# Side-chain changes in a minibinder against a UrcA family protein

The target is a UrcA family protein from *Hyphomicrobium*.

Target sequence: MFASTHPTGLRLLIYVAAVLAPPGFAAAAPAVEATDAARSAVAQMTPHDVGSRYGQALGAIEICPGTQTTVKVPALNTLYTGAELQAFQTQAFRIYNAWIKLKQCAMVDDPSECKVVIEESCAAAITEIGPSGTVFPGLLEGPGR

Starting binder sequence: MKEKFKKNPPKIYKRLSKLPSLSSVDWIPILYEYFTNGFDDEEELEEFVVEVLKEYVDSSNSEEDIKDVVEIFKEVLKE

Modelled complex:
């Protein structure tokens, strides 16, 4: 309820808008394409499962040398609202934290076992979310292992 | 104590990674708890697997997935 009808001035508001952001991002074409690709890729996944892969991607770049996320990863943040956003974010956070703990090797008594688990986890991330990912292709790129 | 159920992490990972209904986002939490705590006995292992799978997997993972994970641990820890 805002409609004040006192335009004397002014108010003309003012109103808003984001409108202007866009253009400034004319290079946004890659972001829009990444958003469309992300939407297509998630069509058969729940927000929870997408959150798992988001957290995996962010965790993998912390642990796996030479890896980096693609533009699809931040595009995932634009897909959901409300309860779906909560499911996505909650799971993304859980998985990210589990991955980060591998980096700290808090899980192992022997550093050589920590190294093996890290190497296998990095290889799995590339297999699952790398360029030819079996679960969600194109979230992660880099040397692989 | 828990030390006797805390061996062969790479072997366990190798077997877990071949289960078709689970992926690395399921294994990493399981391995994290296993590396950190171990288990006192098979009952504790089953409770742990149920808890982790229920928390980290969105679905409908079946009682069979839980059984498969528990059997992998049992087989590897016996050898």
């Amino acid at each position: 309820m805002f409609a004040s009808t006192h335009p004397t001035g002014l108010r003309l508001l003012i109103y808003v808008a984001a409108v202007l952001a866009p253009p400034g991002f004319a290079a946004a074409a890659p972001a829009v394409e990444a958003t469309d690709a992300a939407r297509s890729a998630v069509a058969q996944m729940t927000p929870h499962d997408v959150g798992s892969r988001y957290g995996q991607a962010l965790g993998a770049i912390e642990i796996c040398p030479g890896t980096q996320t693609t533009v699809k990863v931040p595009a995932l943040n634009t897909l959901y609202t409300g309860a779906e956003l909560q499911a996505f974010q909650t799971q993304a956070f859980r998985i990210y934290n589990a991955w980060i703990k591998l980096k700290q090797c808090a899980m192992v008594d022997d550093p050589s076992e920590c190294k093996v688990v890290i190497e296998e986890s990095c290889a799995a991330a590339i297999t699952e979310i790398g360029p030819s990912g079996t679960v969600f292709p194109g979230l992660l790129e880099g040397p692989g292992r | 104590m828990k030390e006797k159920f805390k061996k062969n992490p790479p072997k366990i990972y190798k077997r877990l990674s071949k289960l078709p209904s689970l992926s690395s986002v399921d294994w990493i939490p399981i391995l994290y708890e296993y590396f950190t705590n171990g288990f006192d006995d098979e009952e504790e292992l089953e409770e742990f697997v149920v808890e982790v799978l229920k928390e980290y997997v969105d679905s409908s993972n079946s009682e069979e997935d839980i059984k498969d994970v528990v059997e992998i641990f049992k087989e590897v820890l016996k050898e």

Every structure and binding outcome described here is computed rather than measured.

## 1. Binder positions 23 and 31

Ser23→Asp/Leu31→Tyr ranks better than the starting design and is carried forward. In the loop before binder helix 2, Asp23 turns serine's hydrogen bond with target Arg53 into a salt bridge, although it lies near the like-charged target Glu128. Within that helix, Leu31 only grazes target Val117, whereas the larger tyrosine packs against Val117 and Leu102. Either change could supply the gain.

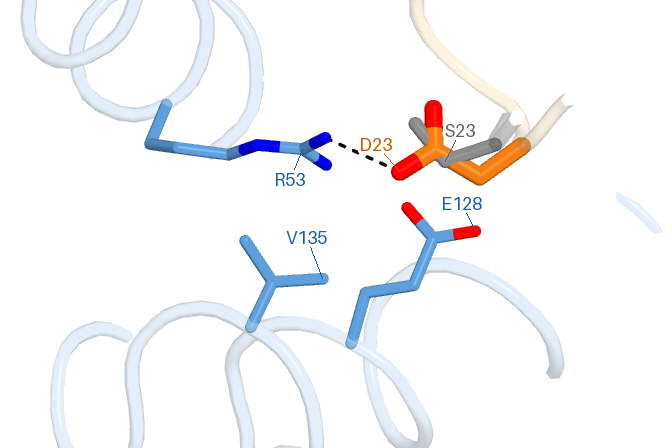
Ser23→Asp beside target Arg53, Glu128 and Val135, with the old side chain gray, the new one orange and target residues blue. Here and below, any dashes link polar atoms that lie close in one sampled model; the text counts only contacts that most of the models share.

## 2. Binder positions 13 and 55

Tyr13→Asn/Glu55→Arg ranks far worse than the best design so far, with no reliable bound structure. In binder helix 1, Tyr13 packs against target Val117 and hydrogen-bonds to Ser121, which the shorter asparagine may not reach. In helix 3, Glu55 forms a salt bridge with target Arg94, which arginine would repel.

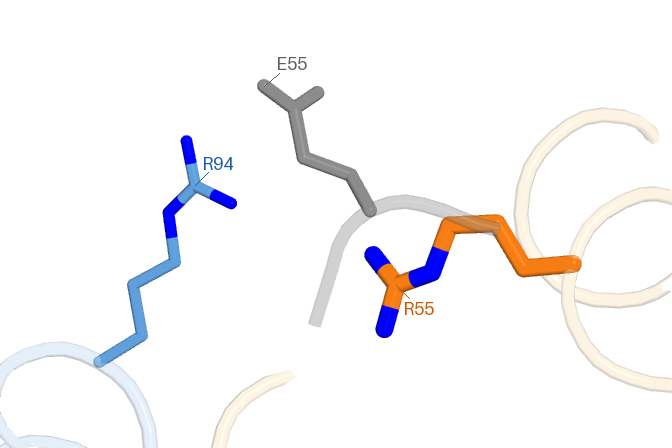
Glu55→Arg near target Arg94, laid onto the earlier design's pose.

## 3. Binder positions 13 and 25

Tyr13→Glu/Val25→Thr underperforms in silico and is dropped. Glu13 loses tyrosine's hydrogen bonds to target Ser121 and puts a negative charge beside target Glu120. In binder helix 2, Thr25 keeps valine's packing and adds a hydrogen bond to target Arg53. Position 13 thus seems the likelier liability, although the Glu55 salt bridge to target Arg94 also disappears.

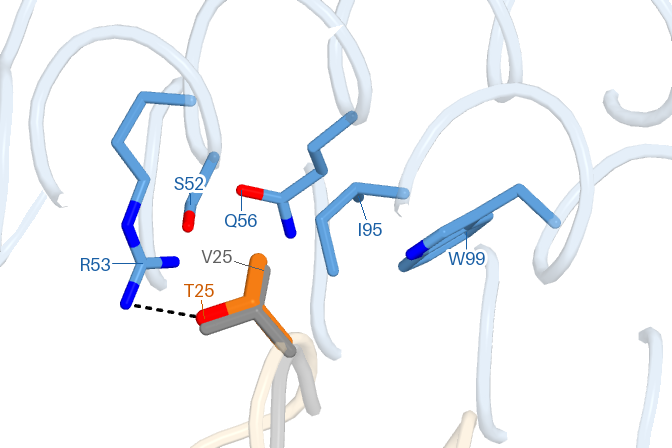
Val25→Thr among target Ser52, Arg53, Gln56, Ile95 and Trp99.

## 4. Binder positions 24 and 29

With Ser24→Tyr/Pro29→Val, computed binding goes down sharply, and the binder cannot be placed with confidence. Ser24, at the start of binder helix 2, hydrogen-bonds to target Gln56 and Glu128 while resting against Trp99. A tyrosine ring probably overfills this site, though replacing Pro29 may also disturb packing against target Ala98.

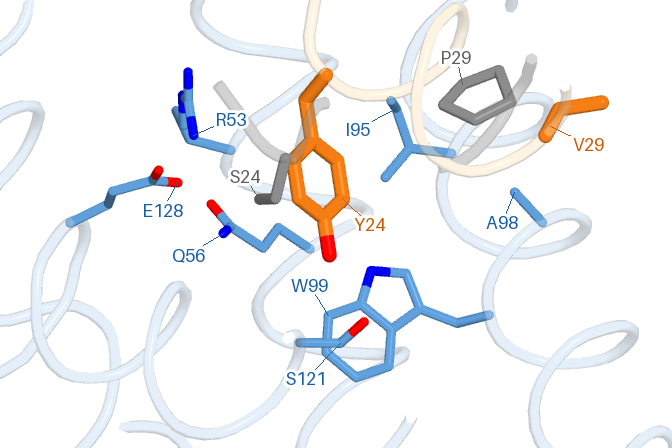
Ser24→Tyr/Pro29→Val near target Gln56, Ala98, Trp99 and Glu128.

## 5. Binder positions 55 and 56

Glu55→Lys/Tyr56→Glu is predicted to impair binding severely, and no dependable complex emerges. Both original residues lie against target Arg94, and Tyr56 also makes a backbone hydrogen bond with target Gln91. The new glutamate evidently cannot make up for reversing the neighboring charge and removing the ring.

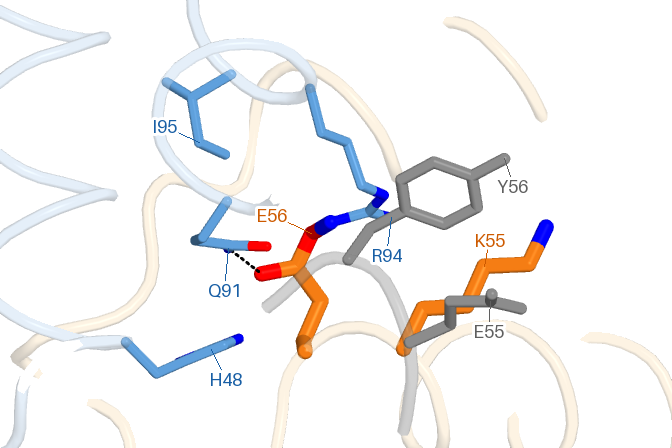
Glu55→Lys/Tyr56→Glu near target Gln91, Arg94 and Ile95.

## 6. Binder positions 24 and 25

Ser24→Lys/Val25→Met ranks far worse, leaving the binder's placement uncertain. Lysine might seem a natural partner for target Glu128, but it is much longer than the serine already bonded there. Methionine likewise lengthens a side chain nestled among target Ser52, Arg53, Gln56 and Ile95. Crowding is plausible at either position.

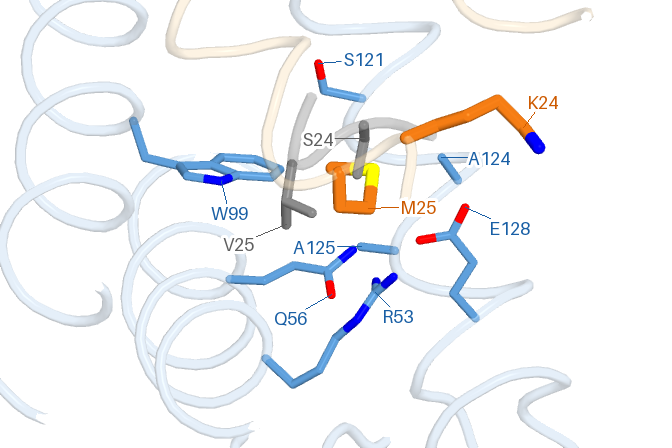
Ser24→Lys/Val25→Met near target Arg53, Gln56, Trp99 and Glu128.

## 7. Binder positions 13 and 24

Tyr13→Ser/Ser24→Phe underperforms badly in silico, without a credible bound structure. Ser13 keeps a hydroxyl but lacks the ring that reaches target Val117 and Ser121. Phe24 adds bulk and cannot reproduce serine's side-chain hydrogen bonding at target Gln56 and Glu128.

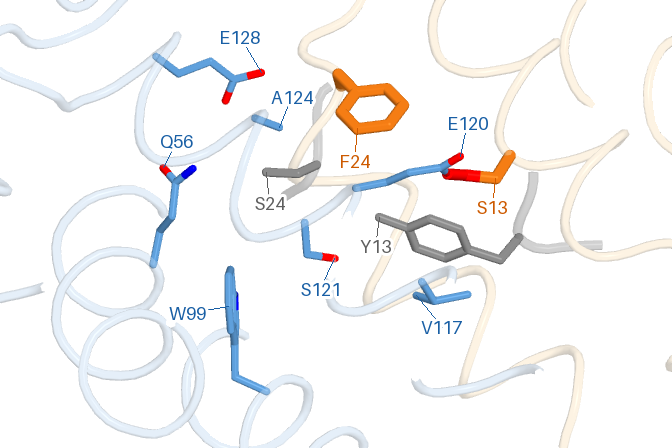
Tyr13→Ser/Ser24→Phe near target Gln56, Trp99, Val117, Ser121 and Glu128.

## 8. Binder positions 25 and 35

Val25→Asn/Phe35→Leu is predicted to improve binding and becomes the best design so far. Asn25 retains most of valine's packing and adds hydrogen bonds to target Trp99 and the backbone of Ser52, suggesting that a compact amide suits this partly polar pocket. Further along binder helix 2, Leu35 contacts target Val108 where phenylalanine met Gln104 and Cys105. The two contributions cannot be separated.

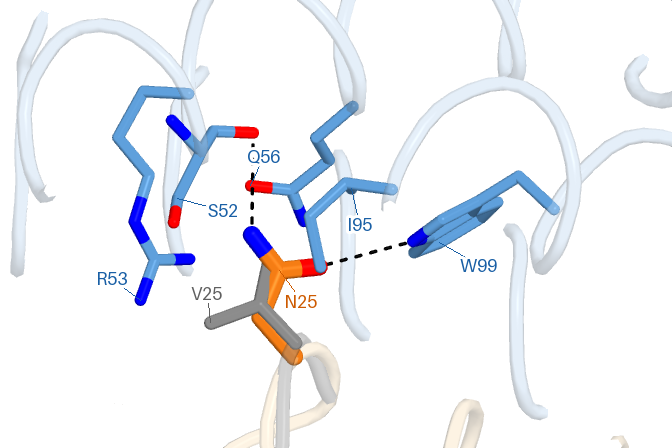
Val25→Asn among target Ser52, Arg53, Gln56, Ile95 and Trp99.

## 9. Binder positions 24 and 25

Computed binding goes down steeply with Ser24→Lys/Asn25→Gln, and no trustworthy complex forms. Glutamine preserves the amide, but its extra methylene could misalign the hydrogen bonds to target Ser52 and Trp99. Lys24 is also suspect, since each enlargement of Ser24 has accompanied a large decline.

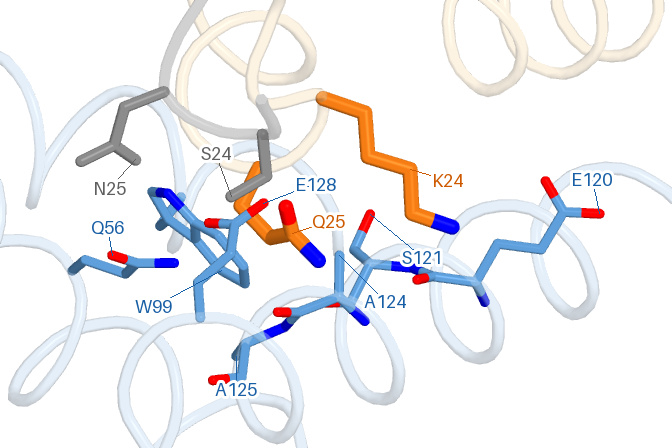
Ser24→Lys/Asn25→Gln near target Gln56, Trp99 and Glu128, laid onto the earlier design's pose.

## 10. Binder positions 54 and 57

Lys54→Ser/Val57→Ala outperforms the best design so far in silico, and both changes are kept. Position 54, in binder helix 3, has no persistent target contact with either side chain. In the following loop, Val57 brushes target His48 and Gln91, and Ala57 brushes His48 and Asp49. These faint contacts do not explain the gain.

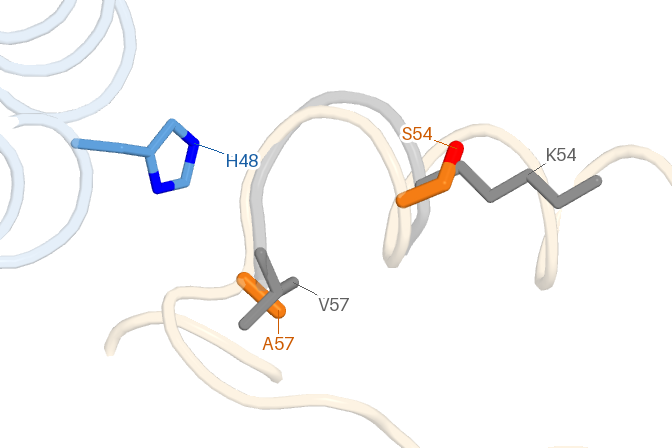
Lys54→Ser/Val57→Ala with target His48.

## 11. Binder positions 28 and 56

Ile28→Phe/Tyr56→Phe ranks far worse and yields no convincing placement. Ile28, midway along binder helix 2, fits against target Ala98, Trp99 and Leu102, where a rigid ring may be too large. Phe56 removes only a hydroxyl from the ring that lies on target Arg94, and seems the milder change.

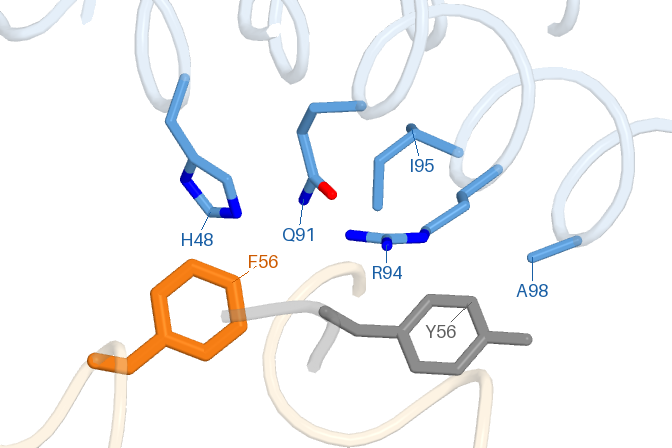
Tyr56→Phe near target Gln91, Arg94 and Ile95, laid onto the earlier design's pose.

## 12. Binder positions 9 and 55

Pro9→Ile/Glu55→Lys is predicted to impair binding greatly. Neither residue at position 9, in binder helix 1, touches the target consistently. Lys55 loses the salt bridge and backbone hydrogen bond to target Arg94, keeping only faint contact with it and Gln91. Charge reversal is the likelier cause, although replacing proline could alter the binder's fold.

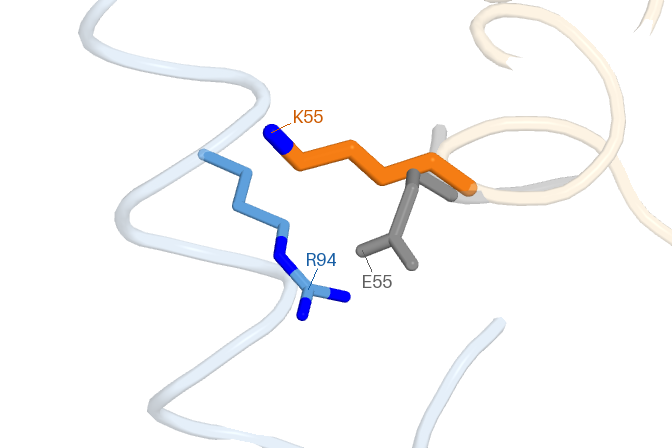
Glu55→Lys beside target Arg94.

## 13. Binder positions 17 and 55

Ser17→Asp/Glu55→Asp underperforms heavily in silico, with the bound arrangement unresolved. Asp55 keeps the negative charge but may be too short to pair well with target Arg94. In binder helix 1, Ser17 lightly touches target Glu120, so aspartate there could add repulsion.

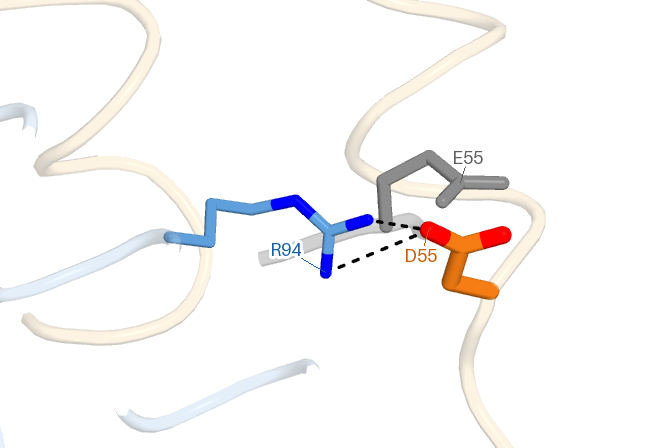
Glu55→Asp beside target Arg94.

## 14. Binder positions 28 and 31

Ile28→Val/Tyr31→Trp ranks worse and is set aside. Val28 still meets target Ala98, Trp99 and Leu102, but with less hydrophobic surface. Trp31 keeps target Leu102 and trades Val117 for Cys105, while binder Lys14 and Trp27 lose packing against target Val116 and Ala124. A poorer fit along this hydrophobic stretch may explain the decline.

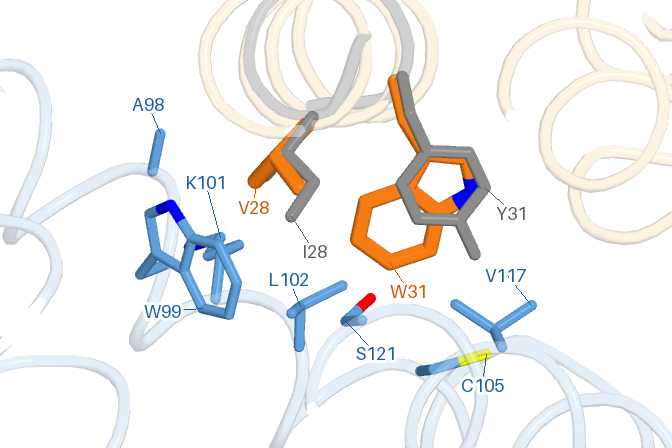
Ile28→Val/Tyr31→Trp near target Ala98, Trp99, Leu102, Cys105 and Val117.

## 15. Binder positions 32 and 57

With Tyr32→Asp/Ala57→Ser, computed binding goes up, and both changes are adopted. Asp32, in binder helix 2, gives up tyrosine's contact with target Ala98 but remains against Lys101. A salt bridge to that lysine appears from neighboring binder Glu33, so a more acidic surface may help here. Ser57 only skims target His48 and Gln91, though its contribution cannot be excluded.

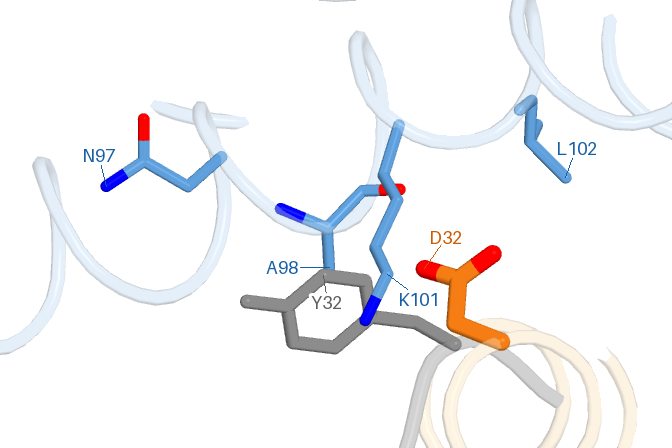
Tyr32→Asp near target Asn97, Ala98, Lys101 and Leu102.

## 16. Binder positions 56 and 58

Tyr56→Phe/Asp58→Asn ranks about the same as the best design so far and is not retained. Phe56 preserves the backbone hydrogen bond to target Gln91 and the packing on Arg94 and Ile95, which points toward Ile28→Phe as the problem in variant 11. In the binder loop, Asn58 loses the bonds to target Ser52 and Arg53 but also escapes the like charge of Asp49. These effects may cancel.

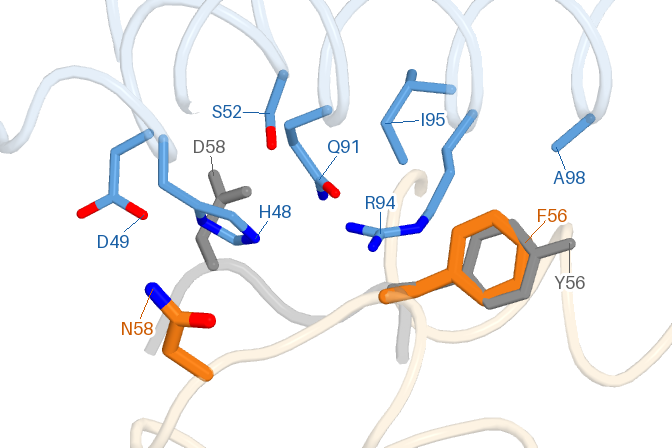
Tyr56→Phe/Asp58→Asn near target His48, Asp49, Ser52, Gln91, Arg94 and Ile95.

## The resulting design and the target's preferences

Variant 15 is the best overall, ranking far better than the start with a confidently predicted interface. It carries Ser23→Asp/Val25→Asn/Leu31→Tyr/Tyr32→Asp/Phe35→Leu/Lys54→Ser/Val57→Ser.

Final binder sequence: MKEKFKKNPPKIYKRLSKLPSLDSNDWIPIYDEYLTNGFDDEEELEEFVVEVLSEYSDSSNSEEDIKDVVEIFKEVLKE

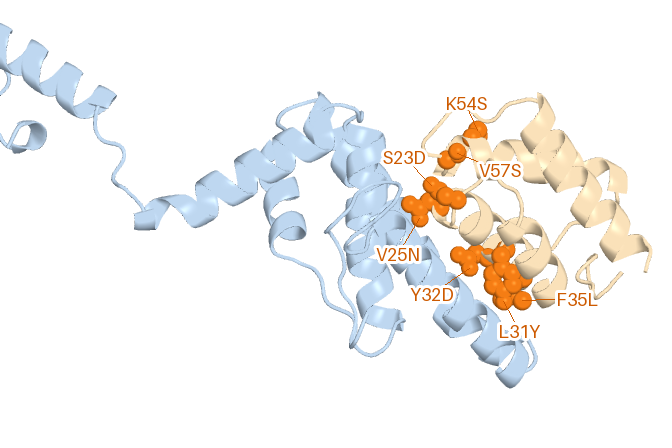
The final complex, with the target pale blue, the binder pale orange and side chains that differ from the start as orange spheres.

Because changes come in pairs, preferences at single positions remain inferences. The predictions favor a binder helix 2 that begins with compact polar residues: Ser24 at target Gln56 and Glu128, and Asn25 at target Trp99. Binder Ile28, Tyr31 and Leu35 then cover the hydrophobic surface around target Leu102, Val108 and Val117. On the flanks, the predictions favor tyrosine at binder position 13, reaching target Ser121, and an aromatic ring at 56, against target Arg94 and Ile95.

Acidic binder residues suit the target's positive charges: Asp23 at Arg53, Asp32 and Glu33 near Lys101, and Glu55 at Arg94. The predictions disfavor enlarging binder positions 24 and 28, placing long side chains at 25, removing the ring at 13, and shortening Glu55 or reversing its charge.